Side-chain choices in a nanobody against an ABM domain

The target is an ABM domain-containing protein, possibly one domain of a longer chain. The site considered here comprises a helical surface, the loop that follows it and an adjoining strand.

Target sequence: MINIVAKITPNAALFTECKGRLQQMLQPTLAEPGCIRFELYEDLDQQCLFLIEKFASQAALDEHYQQPYVKEVFAFYESALALPVEINKLHMI

Starting nanobody sequence: EVQLVESGGGVVQPGRSLRLSCAASGFTISSYNMHWVRQAPGKGLEWIGNILRDGTTYYNPSLKSLVTISRDDSTNTLYLQMNSLRAEDTAIYYCARNPALINGEVYPAFSSWGKGTLVTVSS

The predicted pose of the binder on its target:
Amino acid sequence: MINIVAKITPNAALFTECKGRLQQMLQPTLAEPGCIRFELYEDLDQQCLFLIEKFASQAALDEHYQQPYVKEVFAFYESALALPVEINKLHMI
Amino acid sequence: EVQLVESGGGVVQPGRSLRLSCAASGFTISSYNMHWVRQAPGKGLEWIGNILRDGTTYYNPSLKSLVTISRDDSTNTLYLQMNSLRAEDTAIYYCARNPALINGEVYPAFSSWGKGTLVTVSS
């Protein structure tokens, strides 16, 4: 099991567009056989977005990163994020 | 084809300044947020800072007073100005389009990267 908390900090002018693109990624990601959890949250005070993710294995996560809809989001990040995306891989305690 | 070529590295004495360049081709540099990253010997990749499309800059808090990132859109070139260099600043310096942080460390698999330029701070 791979547990991830990702923090996405868009440029303020692009927050709404970034949110929309991440929302469009939800359904195809949840349809992936290896995806157990994929939820999008926003922190309105800080204008950042969080993804709460769980994948069955590292191989499932690697397959997720190879999907064209994921690659499109990372391409968007190149022009839209104020800070590098922060991906935190976690162990349940 | 996207290419990033760093230059300006070399041996420099402690306390001196150095400006690194990153020549970009295959894309317009002002259409992307551009980043500087470094790797000291035996260490992981460290994010230095960026410059956004609109010219806004962000820096690693530990380096903020020592570095300045700028861009020349007419020459499609990114710059890193480093001041008051220390032995701990010895590293290979890279420019990148979209680094990601995995557990606090820069992860190269998600970004276009240059080959790097070596800076050695030595007396």
């Amino acid at each position: 099991m791979i547990n991830i908390v990702a923090k996405i900090t868009p440029n303020a002018a692009l927050f709404t567009e970034c949110k929309g693109r991440l929302q469009q990624m939800l359904q195809p990601t949840l349809a992936e056989p290896g995806c157990i959890r994929f939820e999008l949250y926003e922190d309105l005070d800080q204008q950042c977005l969080f993804l709460i993710e769980k994948f069955a294995s590292q191989a499932a996560l690697d397959e997720h990163y190879q999907q064209p809809y994921v690659k499109e989001v990372f391409a968007f990040y190149e022009s839209a994020l104020a800070l590098p995306v922060e991906i935190n891989k976690l162990h349940m305690i | 084809e996207v290419q990033l070529v760093e230059s300006g590295g070399g041996v420099v004495q402690p306390g001196r300044s150095l400006r690194l360049s990153c020549a970009a081709s295959g894309f317009t540099i002002s259409s992307y947020n551009m980043h500087w990253v470094r790797q000291a010997p035996g260490k992981g990749l460290e994010w230095i800072g960026n410059i956004l499309r609109d010219g806004t800059t962000y820096y690693n808090p530990s380096l903020k007073s020592l570095v300045t990132i700028s861009r020349d859109d007419s020459t499609n070139t990114l710059y890193l100005q480093m001041n008051s260099l220390r032995a701990e600043d010895t590293a290979i310096y890279y420019c990148a389009r979209n680094p990601a942080l995995i557990n606090g460390e820069v992860y190269p698999a998600f970004s276009s990267w240059g080959k790097g330029t070596l800076v050695t701070v030595s007396s």

All structures are models, and all binding outcomes are predicted from them rather than measured. Numbering is sequential along each chain and follows no antibody scheme.

Initially, the binder's CDR1, CDR2 and nearby framework cover the target's helix end and loop, from E78 to P84. CDR3 pairs with the target's strand at V85 and I87 and also reaches the helical surface. Each variant is made from, and compared with, the best binder so far, called the incumbent.

The variant with P to V at position 99 is predicted to bind far more avidly than the starting design. In CDR3, proline only grazes target P84 and V85, whereas valine packs against P84. A compact hydrophobic side chain without proline's ring constraint may let the loop settle better. This variant becomes the incumbent.

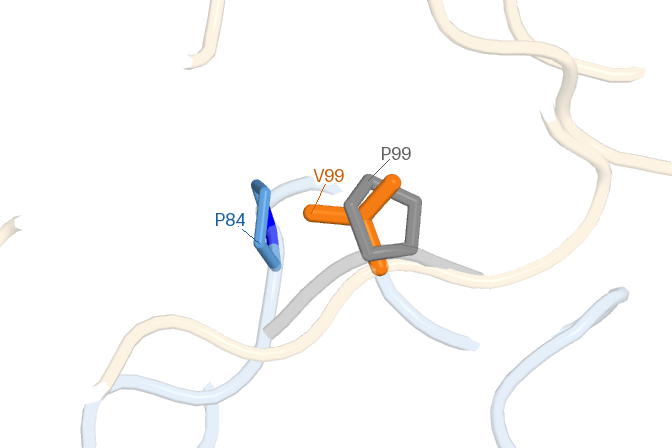
P to V at position 99 beside target P84, with the old side chain gray, the new one orange and the target blue. The close-ups each come from a single predicted structure, whose polar contacts are dashed; some don't hold up in repeat predictions, and the text doesn't count them.

Combining L to F at position 52 with F to S at position 110 makes predicted binding little different. In CDR2, the larger ring trades target A82 for N11, A80 and L81, while in CDR3 serine gives up target Y65 and F74. Binder I102 also loses target K89. The effects may cancel or may both be small, and the incumbent stays.

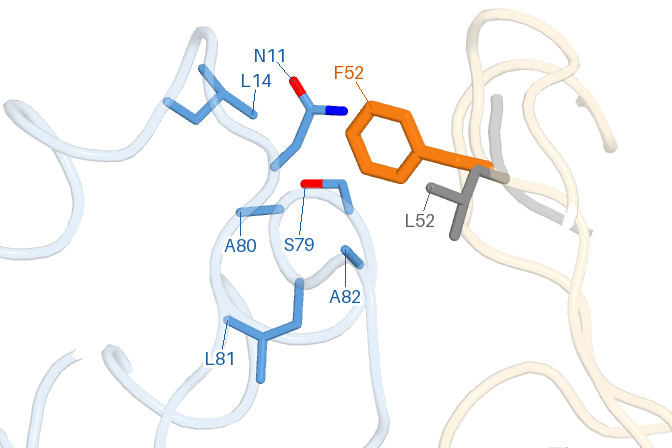
L to F at position 52, with target N11, A80, L81 and A82.

For V to Q at position 99, the computed verdict is a greatly impaired binder. Both residues rest against target P84, so the contacts do not explain the loss. A long, polar amide may be poorly suited to these nonpolar surroundings.

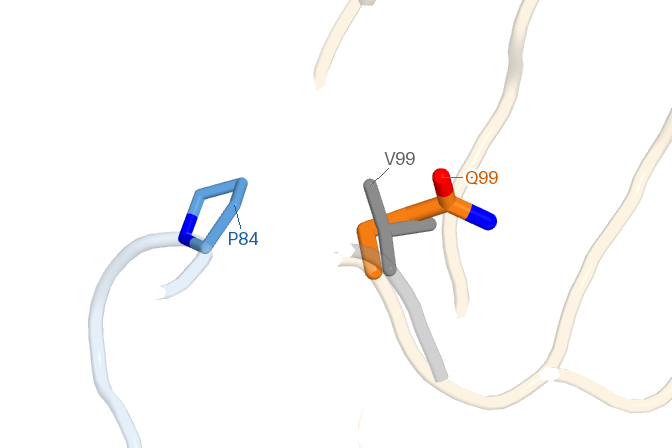
V to Q at position 99, with target P84.

With N to L at position 98 and I to D at position 102, predicted binding moves sharply downward. In the incumbent's CDR3, N98 hydrogen-bonds to the backbone of target F74 and touches E78, while I102 lies against target I87 and K89. The variant cannot be placed reliably on the target. A charge replacing hydrophobic packing is a plausible cause, but neither substitution is isolated.

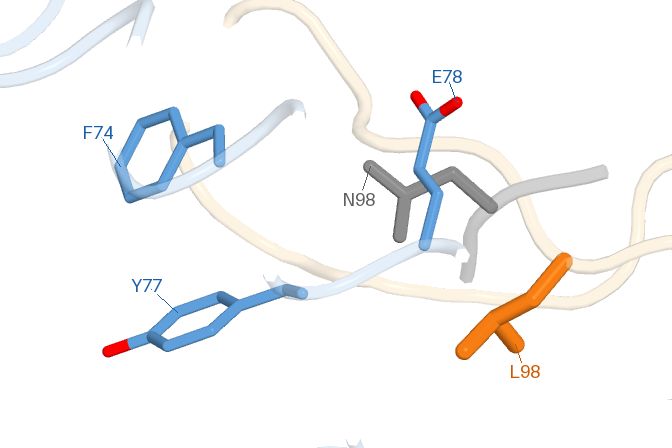
N to L at position 98, with target F74, Y77 and E78.

The binder with N to L at position 33 is expected to underperform the incumbent. This CDR1 residue keeps its backbone hydrogen bond to target E78 and now packs against E78, S79 and L81. Leucine, however, cannot reproduce asparagine's hydrogen bond to the backbone of target L81, and the added packing apparently does not repay that loss.

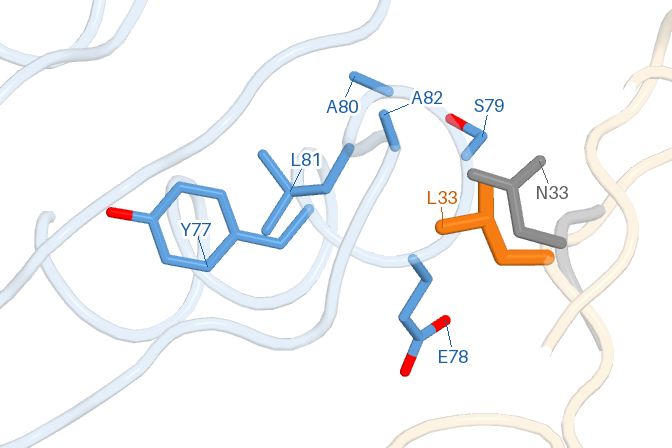
N to L at position 33, with target Y77 through A82.

According to the model, R to H at position 97 leaves the binder holding the target less tightly. At the base of CDR3, arginine forms a salt bridge with target E78, which the shorter, mostly uncharged histidine scarcely reaches. That loss probably outweighs the packing gained between framework W47 and target L83.

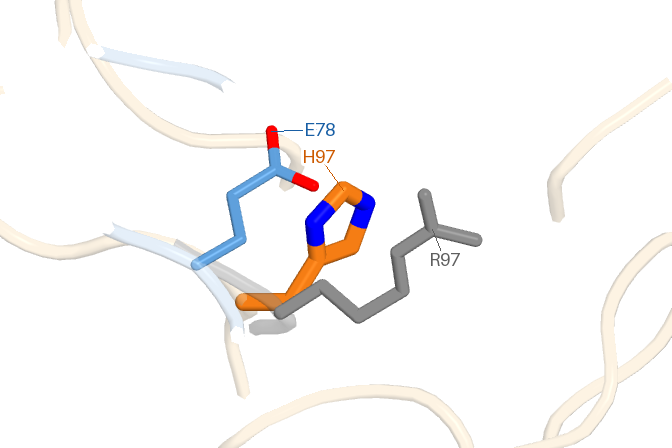
R to H at position 97, with target E78.

The variant with N to M at position 98 is predicted to bind much less avidly than the incumbent. Asparagine's contacts with target F74 and E78 give way to methionine resting against L83 and P84, and the whole binder sits differently. The loss therefore cannot be assigned to a single contact.

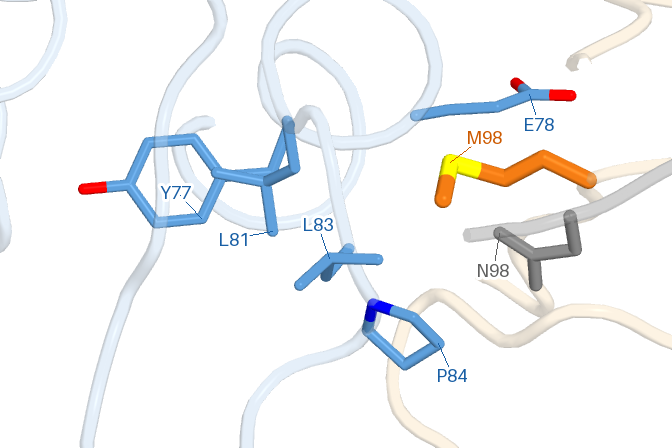
N to M at position 98, with the old binder laid onto the new pose near target E78, L83 and P84.

Pairing I to L at position 102 with F to I at position 110 makes computed binding about the same. Leucine lies against target I87 and K89 just as isoleucine does, while the smaller residue at 110 keeps target F74 but lets go of Y65. These CDR3 positions seem to tolerate this joint exchange of hydrophobic side chains, and the incumbent is retained.

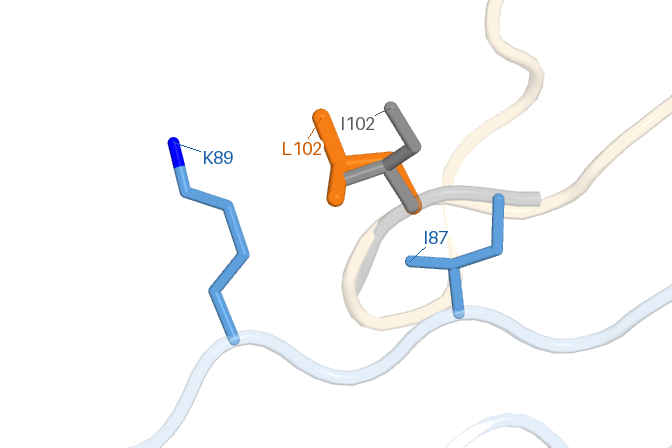
I to L at position 102, with target I87 and K89.

For N to R at position 103, the predicted verdict is a severely impaired binder. Backbone pairing between this CDR3 residue and target I87 survives, but the hydrogen bond to the backbone of target K89 disappears, as does the contact of binder I102 with that lysine. A short amide seems to fit here where a long, positive side chain does not.

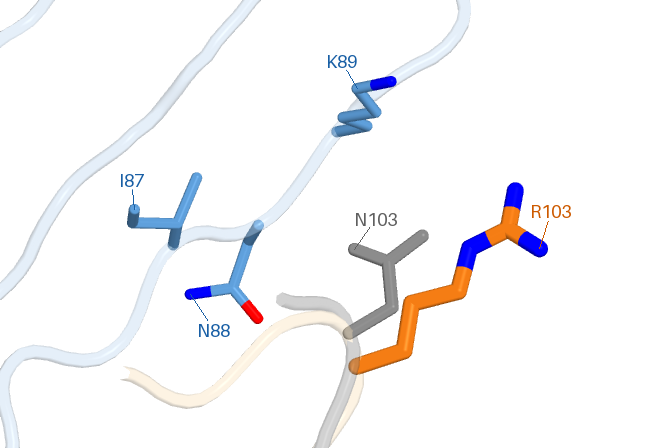
N to R at position 103, with target I87, N88 and K89.

With S to D at position 31 and L to I at position 52, modelled binding moves upward. Residue 31, in CDR1, only brushes target S79 in either form, and residue 52 stays against target A82. The contacts thus offer no explanation, and neither substitution can be credited alone. Both are carried forward in the new incumbent.

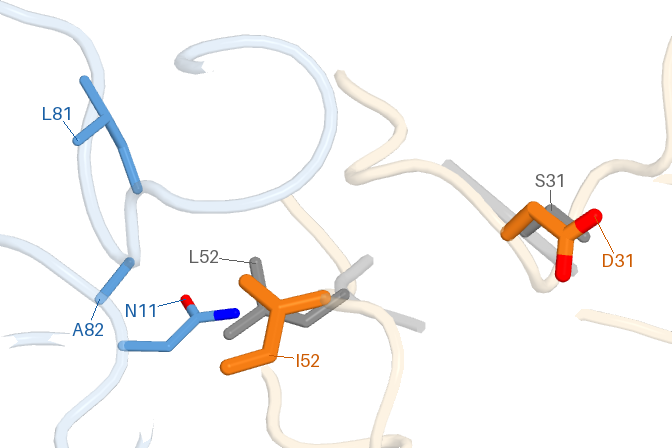
L to I at position 52 and S to D at position 31, with target N11, L81 and A82.

The binder with N to L at position 98 and N to G at position 103 is expected to underperform the incumbent. N98 at this stage touches only target E78, and leucine adds F74 and Y77. Elsewhere, binder N33 gains a hydrogen bond to target N11, and binder R97 packs against target E78. Glycine keeps the backbone pairing with target I87 but loses the hydrogen bond to K89, a loss that may outweigh all these additions.

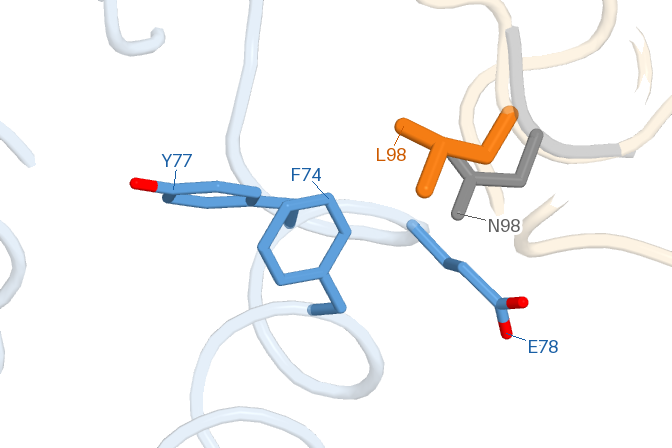
N to L at position 98, with target F74, Y77 and E78.

In the model, R to H at position 97 together with I to M at position 102 leaves the binder holding the target about as tightly. Histidine now hydrogen-bonds to target E78, which may partly replace the salt bridge, and methionine preserves the contacts with target I87 and K89. Since both the background and the companion substitution differ from the earlier histidine variant, the milder outcome has no single clear cause. The incumbent stays.

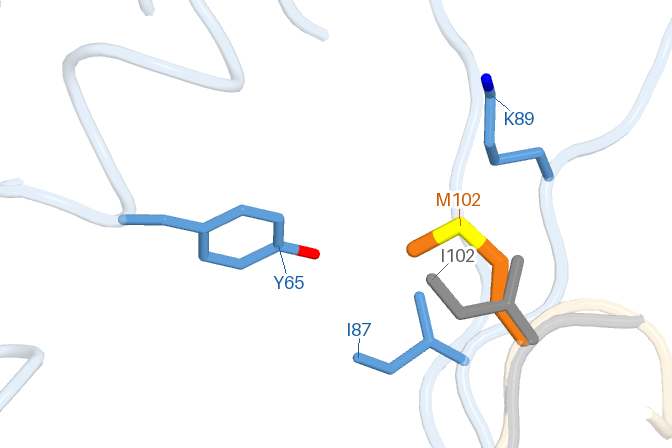
I to M at position 102, with target Y65, I87 and K89.

The variant with N to L at position 98 and A to G at position 109 is predicted to bind more avidly than the incumbent. Residue 98 exchanges target E78 for P84. Its neighbor V99 leaves P84 to lie against target F74 and Y77 and gains a backbone hydrogen bond with target V85, while binder L101 loses target E86. Residue 109 has no lasting contact with the target in either form, so glycine may act indirectly, giving CDR3 the freedom to rearrange. That would fit the poorer results of L98 with other partners, although glycine is not tested alone. This variant becomes the incumbent.

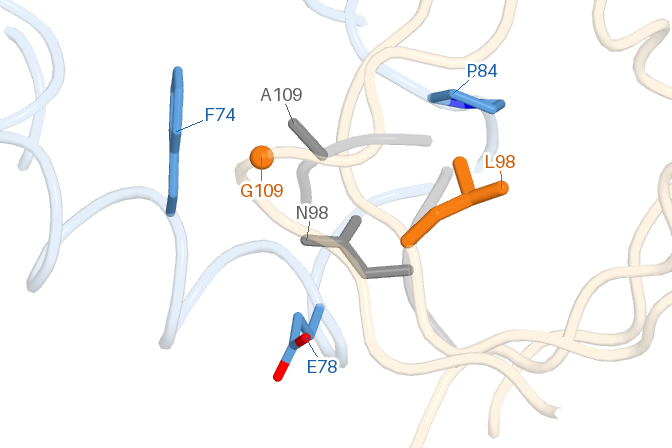
N to L at position 98 and A to G at position 109, with target F74, E78 and P84.

Changing N to T at position 103 makes computed binding weaker. Again the backbone pairing with target I87 persists and the hydrogen bond to the K89 backbone is lost. Threonine is polar, but its hydroxyl probably lacks the reach of the amide. New contacts of binder V99 with target E78 and of binder Y107 with target Y65 apparently do not compensate.

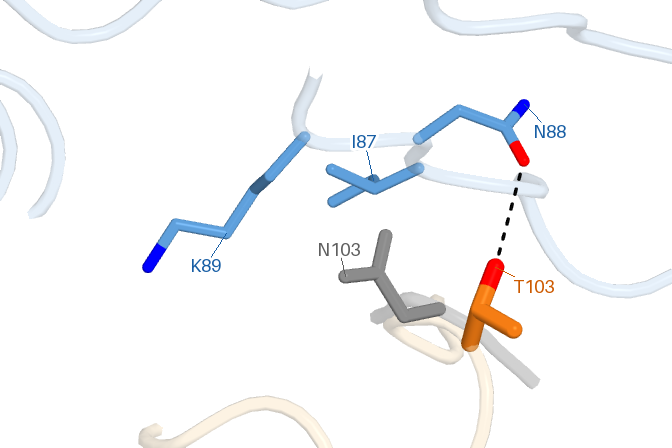
N to T at position 103, with target I87, N88 and K89.

For I to Q at position 52 with V to L at position 99, the modelled verdict is a greatly impaired binder. Glutamine gives up packing against target A82 for hydrogen bonds to target N11 and the L81 backbone. Leucine keeps valine's contacts with target F74, Y77 and V85. The new hydrogen bonds may not repay the cost of taking an amide out of water, or leucine may crowd the loop; this pair cannot distinguish the two.

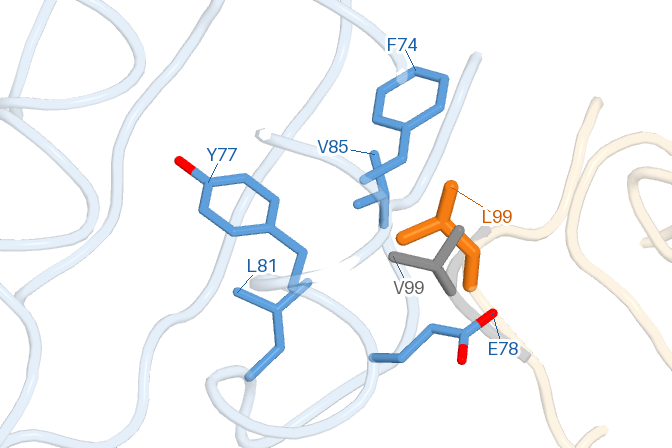
V to L at position 99, with target F74, Y77 and V85.

With D to T at position 31 and L to W at position 101, predicted binding moves downward. Residue 31 remains at the margin of target S79. In CDR3, tryptophan keeps the backbone pairing with target V85 and I87, but its side chain lies against E86 instead of P84, and binder L98 also loses P84. Uncovering that proline is a plausible cause, though the substitutions are not separated.

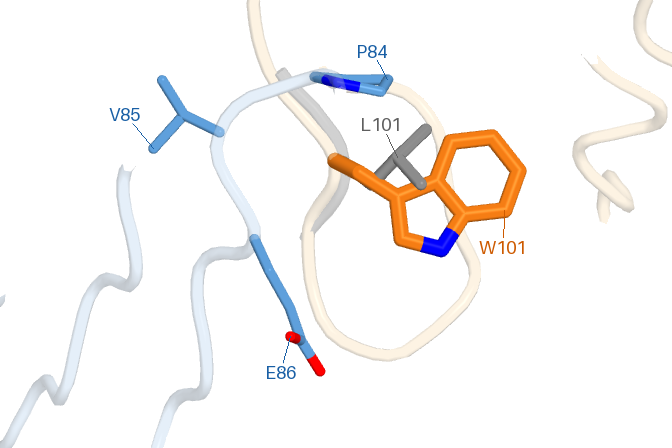
L to W at position 101, with target P84, V85 and E86.

The binder with I to F at position 52 is expected to underperform the incumbent. As before, the ring leaves target A82 for N11, A80 and L81, and here binder R53 gains a hydrogen bond to the backbone of target S79. Neither variant carrying this ring is an improvement, which suggests that touching more residues offers no advantage over a compact fit against A82.

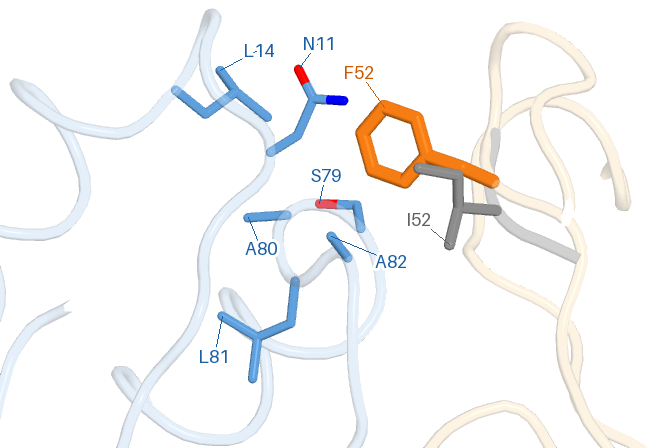
I to F at position 52, with target N11, A80, L81 and A82.

By prediction, V to P at position 99 leaves the binder holding the target far less tightly. The restored proline keeps the contacts with target F74, Y77 and V85 and adds E78, while binder R53 gains a hydrogen bond to the backbone of target S79. These contacts do not account for the drop. Valine is strongly preferred to proline in two backgrounds, perhaps because the ring strains the loop.

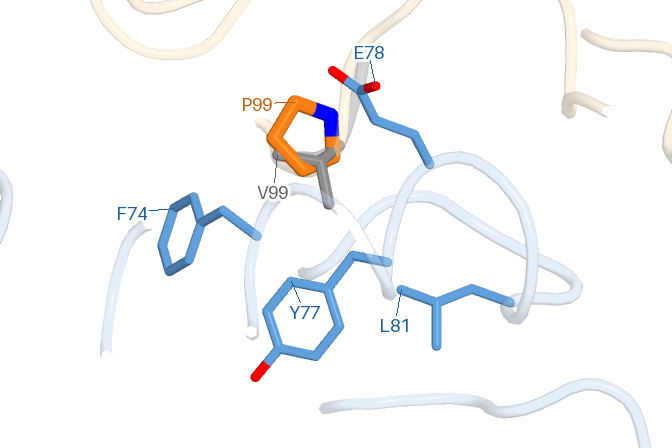
V to P at position 99, with target F74, Y77, E78 and L81.

The variant with Y to P at position 32 and N to T at position 50 is predicted to bind far less avidly than the incumbent. In CDR1, proline still touches target E78, but in CDR2 threonine loses asparagine's hydrogen bond to the backbone of target A82. Binder H35 and L98 lose target P84 and binder R53 loses target S79, although binder V99 and L101 pick up target P84 and E86, respectively. Either a distorted CDR1 or the missing hydrogen bond could underlie so widespread a shift.

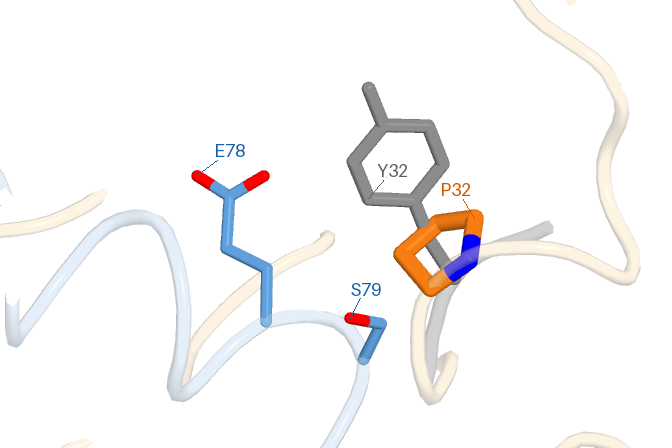
Y to P at position 32, with target E78 and S79.

The best design overall is therefore the incumbent with five substitutions: S to D at position 31, L to I at position 52, N to L at position 98, P to V at position 99 and A to G at position 109. It is predicted to bind far better than the starting nanobody, and its interface is modelled with confidence.

Final nanobody sequence: EVQLVESGGGVVQPGRSLRLSCAASGFTISDYNMHWVRQAPGKGLEWIGNIIRDGTTYYNPSLKSLVTISRDDSTNTLYLQMNSLRAEDTAIYYCARLVALINGEVYPGFSSWGKGTLVTVSS

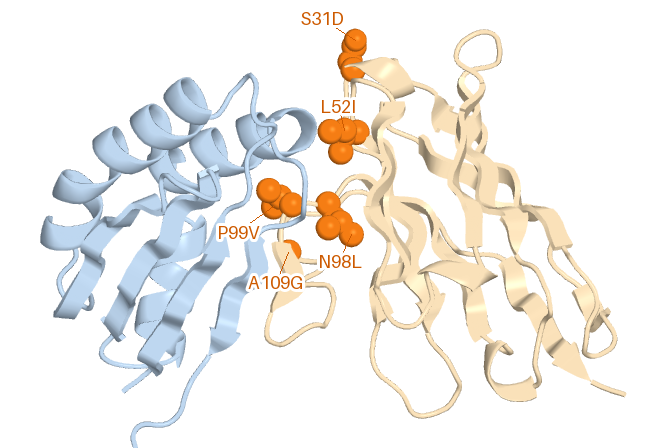
The whole final complex, with the target pale blue, the binder pale orange and the side chains that differ from the start as orange spheres.

For this target, the predictions favor a CDR3 that pairs with the target strand at V85 and I87 through the backbone of binder residues 99, 101 and 103, with hydrophobic side chains of modest size alongside. Valine at 99, facing target F74 and Y77, is the clearest preference. Leucines at 98 and 101 cover target P84, although L98 is favored only in the company of G109. Position 102 accepts isoleucine, leucine or methionine in the combinations tried, and position 110 appears tolerant.

Around this core, the predictions favor asparagines at binder positions 33 and 103, and probably 50, to hydrogen-bond to the target backbone. They also favor a residue at 97 that can bond with target E78, most dependably arginine, and a compact aliphatic residue at 52 against target A82. They argue against proline or glutamine at 99, methionine at 98, and trading those asparagine hydrogen bonds for extra packing. On the weaker evidence of paired substitutions, they also discourage proline at 32, glutamine at 52, leucine at 99, tryptophan at 101 and aspartate at 102.